A tryptophan on one of the target's helices, with both hydrophobic and charged side chains nearby, marks the site addressed by this 64-residue minibinder. The target is a 4'-phosphopantetheinyl transferase domain-containing protein from an Erysipelotrichaceae bacterium, possibly a single domain of it. All structures and changes in binding are computed, not measured.

Target sequence: MHIYVLFKKHGSWSNGSSKTMIKELCDLIAFKDELAFDQGKPVFINSNYFLSVSHSTNLMVIAIADQEIGIDIEKDRIIDKDVIERLNLDLNNPLEDWCKREATIKLYNDAKYLYTPAPSETLYTDENIFDGYTCMVASRTKIEHSKIFHLDEQAL

Starting binder: MFTEEELNKFLKELTKAVKKAKNPGERKAVLDEFEDRLEEMGKPEYISSLREQYIDVIFDLEEN

The binder meets the target's Trp98 and its surroundings mainly through helices 2 and 3. Each candidate carries mutations to the binder and is compared with the template, the best design up to that point.

N23S leaves computed binding about the same. The binder's loop residue Asn23 hydrogen-bonds to the backbone of target Gln39, whereas serine only grazes that region. Binder Glu26 gains a contact with target Gly40, which may compensate. The template is unchanged.

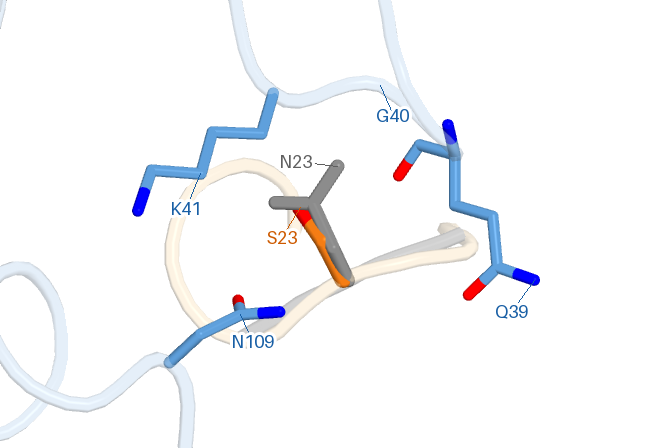
N23S near target Gln39, Gly40, Lys41 and Asn109, with the old side chain gray, the new one orange and target residues blue. The close-ups each come from a single predicted structure, whose polar contacts are dashed; the text counts only contacts that most of the models share.

D32N+E35K is predicted to bind far worse. In helix 2, Asp32 lies near the target's acidic Asp72 and Glu74, while Glu35 sits near Glu74 and forms a salt bridge with target Arg77. Lysine could turn that attraction into repulsion, but no reliable pose emerges to test the idea.

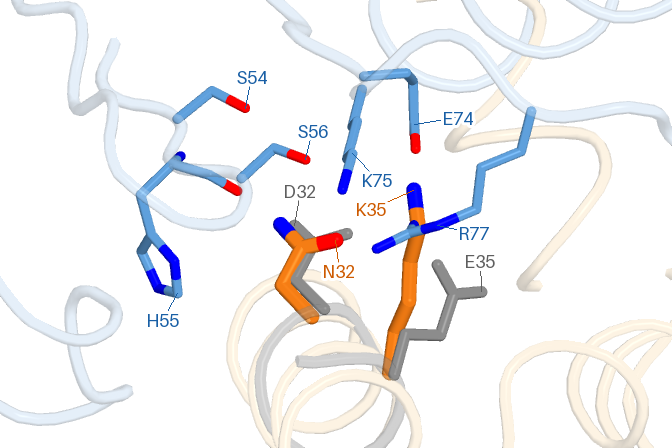
D32N+E35K laid onto the template's pose, near target His55, Glu74, Lys75 and Arg77.

P24I+R51F underperforms badly in silico. At the start of helix 2, isoleucine keeps proline's contacts with target Ile105, Asn109 and Asp110 but loses Ala111. In helix 3, phenylalanine gives up arginine's salt bridge with target Glu74 and rests against Arg77, Val83 and Trp98. The binder shifts and its Glu39 loses two salt bridges, perhaps because one of the new side chains fits poorly.

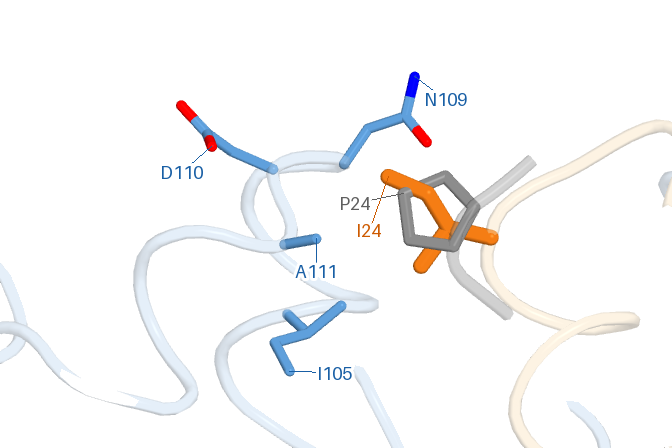
P24I with target Ile105, Asn109, Asp110 and Ala111.

D32S+I58V is predicted to boost binding and becomes the template. Serine only brushes target His55, but it removes a negative charge from beside Asp72 and Glu74. Valine in helix 3 retains isoleucine's contact with target Leu114. Relief of repulsion is a plausible cause, although neither mutation is tested alone, and D32N removed the same charge without offsetting any harm from E35K.

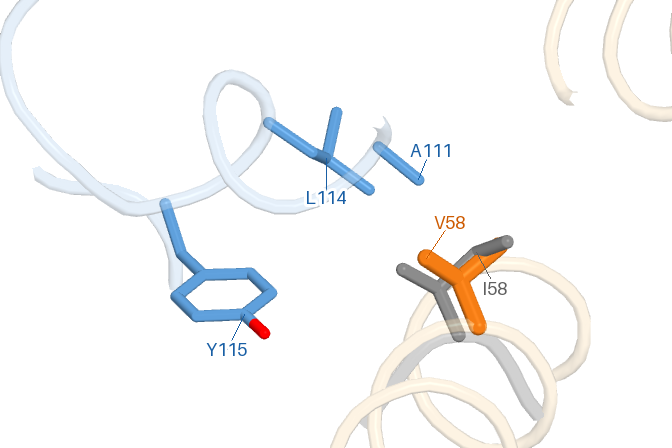
I58V with target Ala111, Leu114 and Tyr115.

With K28Y+A29S, computed binding drops steeply. Lys28 in helix 2 pairs with both Asp72 and Glu74 of the target. Tyrosine instead hydrogen-bonds to target Glu102 and touches Ile105 and Ala111, while position 29 goes from marginal contact to none that persists. The pose moves, and the binder's loop releases target Gln39. The acidic pair probably needs a positive partner.

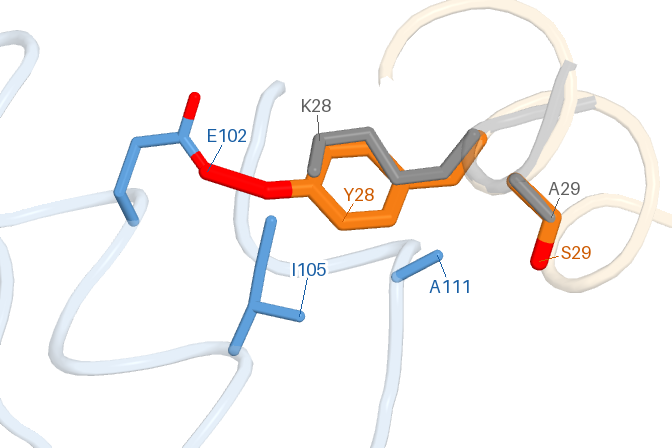
K28Y+A29S, with the old binder laid onto the new pose, near target Glu102, Ile105 and Ala111.

S48G is level with the template by the score and is not kept. Ser48 in helix 3 lies against target Asp80, while glycine hardly reaches Asp80 or Val83. The serine contact evidently contributes little.

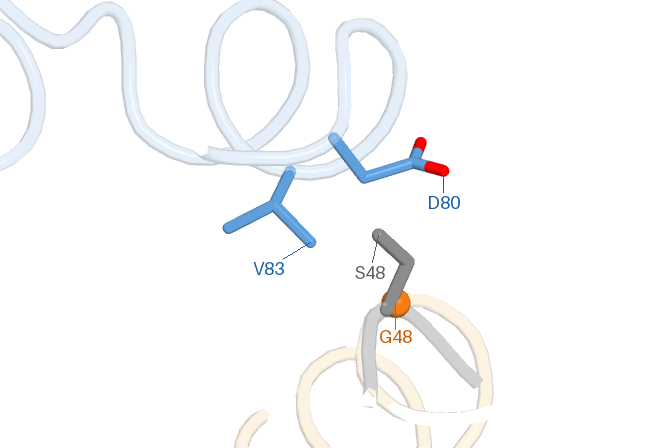
S48G with target Asp80 and Val83.

E33D outperforms the template in silico and replaces it. Glu33 in helix 2 hydrogen-bonds to target Asn15. Aspartate, one carbon shorter, nestles against Ser14 and Asn15 and hydrogen-bonds to both the Asn15 backbone and His55. Binder Ser32 also gains a hydrogen bond to the His55 backbone. With the charge unchanged, the benefit likely comes from a closer polar fit.

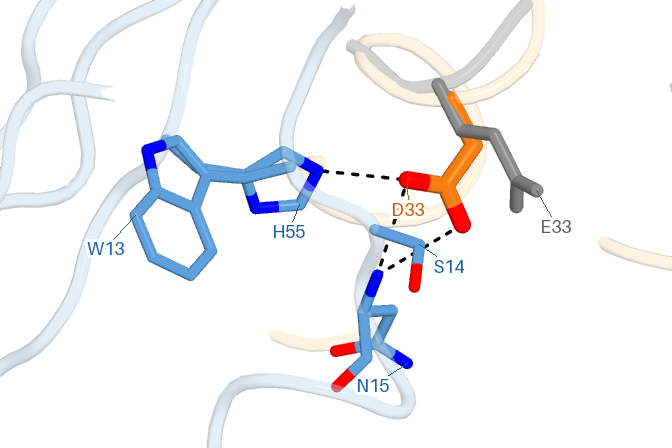
E33D with target Trp13, Ser14, Asn15 and His55.

D33S+Y54H is inferior by the score. Ser33 keeps the bond to the backbone of target Asn15, but neither it nor binder Ser32 now hydrogen-bonds to His55. In helix 3, Tyr54 covers target Trp98 and hydrogen-bonds to Glu102, and the smaller histidine does neither. Either set of losses could account for the decline.

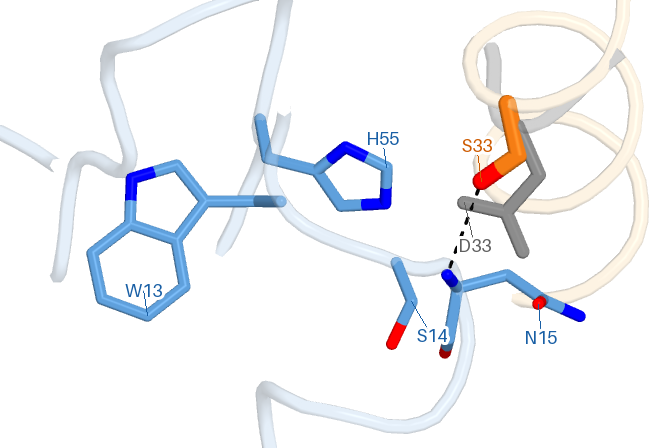
D33S with target Trp13, Ser14, Asn15 and His55.

Computed binding goes down with G25Y+V58M. Gly25 in helix 2 scarcely meets the target, whereas tyrosine reaches its Lys41, Pro42 and Val53. Met58 adds target Ala111 to the existing Leu114 contact, but the binder's Pro24 and Glu62 both lose Ala111. The extra bulk may displace useful packing.

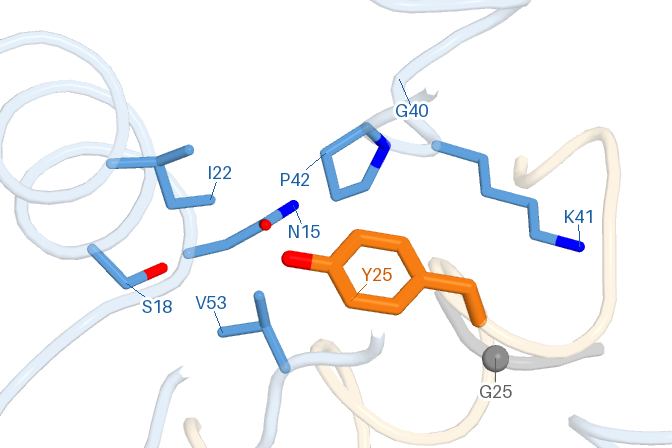
G25Y with target residues including Gly40, Lys41, Pro42 and Val53.

E26R+V58R is predicted to diminish binding severely. Glu26 in helix 2 only skims target Asn15, and arginine there finds no lasting partner. Arg58 forms a salt bridge with target Glu102 but abandons Leu114. The hydrogen bonds to target His55 and the bridge from binder Glu39 to target Arg77 also disappear, so the new ion pair seems a poor trade.

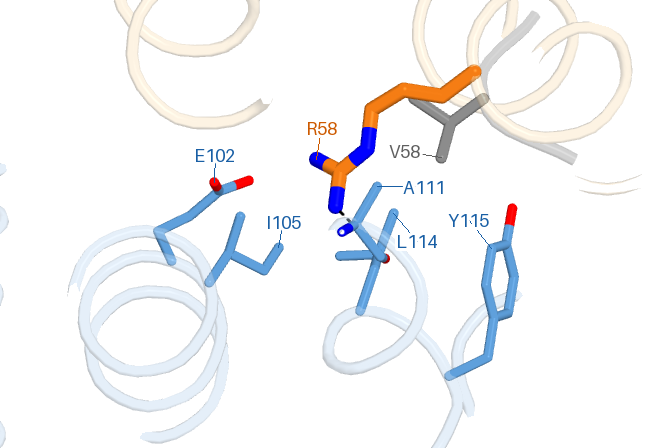
V58R with target Glu102, Ile105, Ala111, Leu114 and Tyr115.

K22L+E35F is far inferior by the score. In the template, the loop residue Lys22 leans on target Gln39, and Glu35 pairs with target Arg77. The candidate has no dependable pose. As with E35K, loss of the Arg77 salt bridge is a possible cause, though again a second mutation is present.

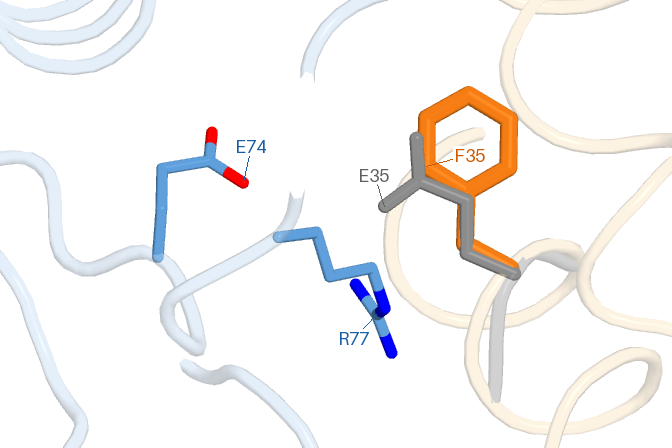
E35F laid onto the template's pose, beside target Glu74 and Arg77.

S48H+Y54L sends computed binding sharply down. Leucine cannot supply the aromatic ring and hydroxyl that Tyr54 presents to target Trp98 and Glu102, and histidine may crowd target Asp80 where the small Ser48 fits. The placement is too uncertain to distinguish these explanations.

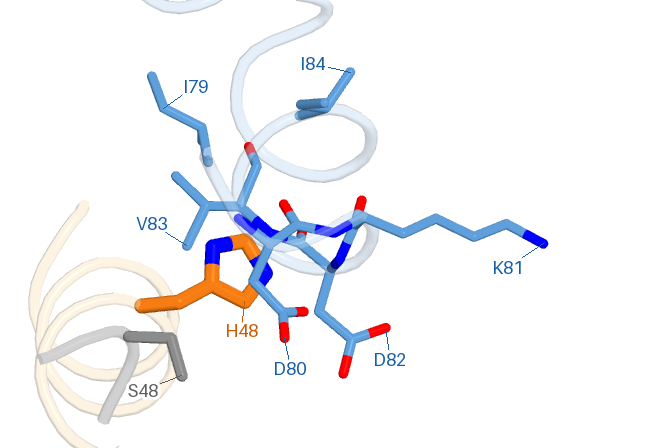
S48H laid onto the template's pose, beside target residues Ile79 to Ile84.

N23S+D36A is predicted to bind much worse, and its pose is unresolved. Serine again replaces the Asn23 that bonds to target Gln39. Alanine in helix 2 removes Asp36, which touches target Ser12 and hydrogen-bonds to the Thr57 backbone. N23S alone was neutral on the starting binder, so the damage may come from D36A or from losing both anchors together.

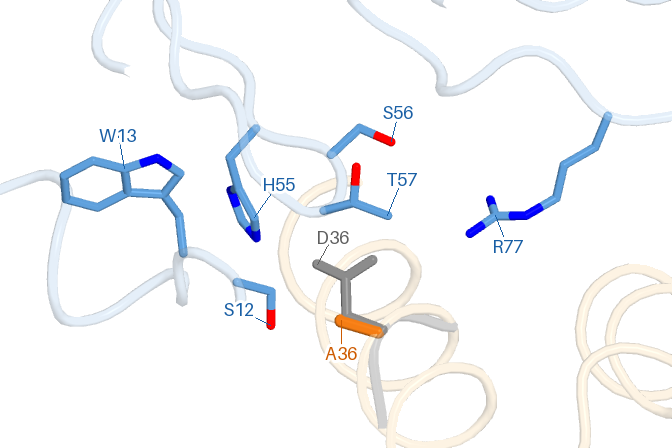
D36A laid onto the template's pose, near target Ser12, His55, Thr57 and Arg77.

With D36A+R51M, computed binding goes up, and this candidate becomes the template. Ala36 keeps only faint contact with target Ser12 and Thr57, so the aspartate is dispensable in this combination. Arg51 pairs with target Glu74 but also lies near the positive Arg77. Methionine gives up both charge interactions and settles among Ile79, Val83 and Trp98. A flexible hydrophobic chain may suit this patch better than arginine or the rigid phenylalanine tried earlier, although R51M is not tested alone.

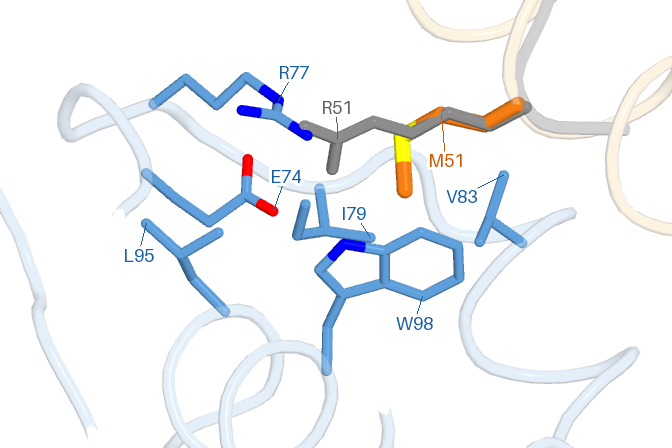
R51M with target Glu74, Arg77, Ile79, Val83, Leu95 and Trp98.

R27Q+I55L makes no appreciable difference in silico, and the template stands. Position 27 in helix 2 is peripheral, with either residue just grazing target Ala111. In helix 3, Leu55 keeps isoleucine's contacts with target Arg86, Leu87 and Trp98 and takes over Leu114 from binder Val58. Either aliphatic side chain appears adequate.

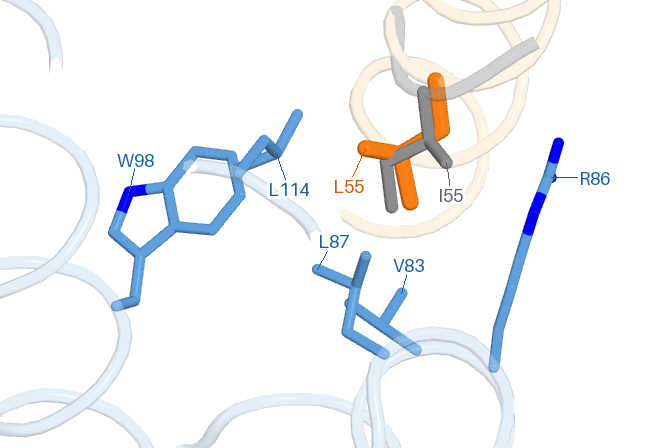
I55L with target Val83, Arg86, Leu87, Trp98 and Leu114.

K22L+E39Q underperforms by a wide margin in silico. Leu22 loses lysine's contact with target Gln39. In helix 2, Glu39 touches target Thr57 and pairs with Lys75, a salt bridge that neutral glutamine cannot make. The binder adopts a different pose, leaving its Gln39 at the fringe of target Tyr115. K22L now features in two large losses, but its share is unknown.

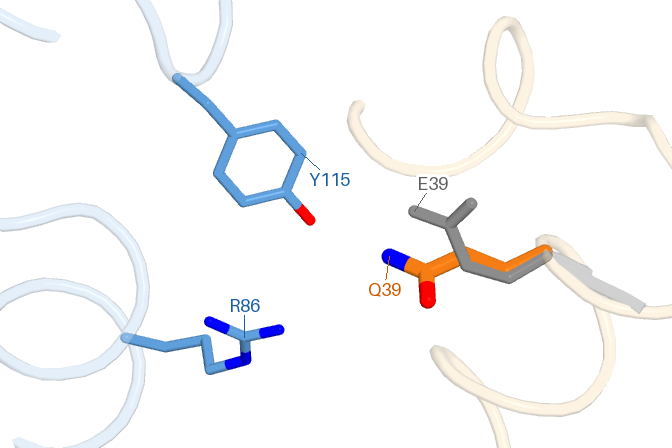
E39Q, with the old binder laid onto the new pose, near target Arg86 and Tyr115.

R27I+I55K is predicted to diminish binding greatly and yields no trustworthy pose. Arg27 has little contact to lose. Lys55, however, would put a positive charge beside target Arg86 and against the hydrophobic Leu87 and Trp98, making it the likelier cause.

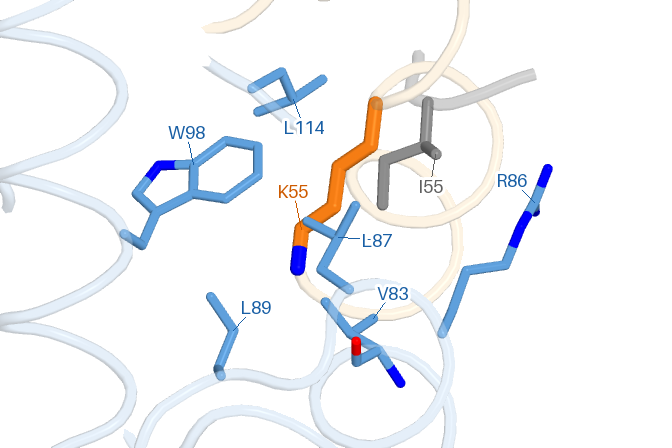
I55K laid onto the template's pose, near target Val83, Arg86, Leu87, Trp98 and Leu114.

The best design overall carries D32S+E33D+D36A+R51M+I58V. It is predicted to bind far better than the starting binder, and its interface is modelled with confidence.

Final binder: MFTEEELNKFLKELTKAVKKAKNPGERKAVLSDFEARLEEMGKPEYISSLMEQYIDVVFDLEEN

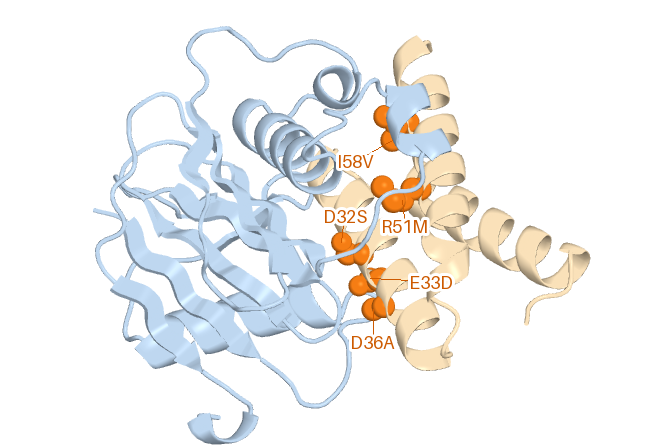
The final complex, with the target pale blue, the binder pale orange and side chains that differ from the start as orange spheres.

The predictions favor a hydrophobic center around the target's Trp98, formed by the binder's Leu31, a flexible Met51, an aromatic Tyr54, and isoleucine or leucine at 55. Beside it, a compact aliphatic residue at binder position 58 suits target Leu114, while binder Phe59 covers target Leu87 and Tyr115. Binder Pro24 rests against target Ile105 and Ala111.

Around this center, the favored designs match the target's charges. Binder Lys28 meets Asp72 and Glu74, with a small neutral residue at 32 nearby. Acidic binder residues at 35 and 39 face Arg77 and Lys75, and those at 52 and 56 face Arg86. A short aspartate at binder position 33 fits target Asn15 and His55, the clearest gain from a single mutation.

Although most of the evidence comes from paired mutations, the predictions argue against positive charge at binder position 55 or 58, added bulk at 25 or 58, replacing Tyr54, and giving up the salt bridges at 28, 35 or 39.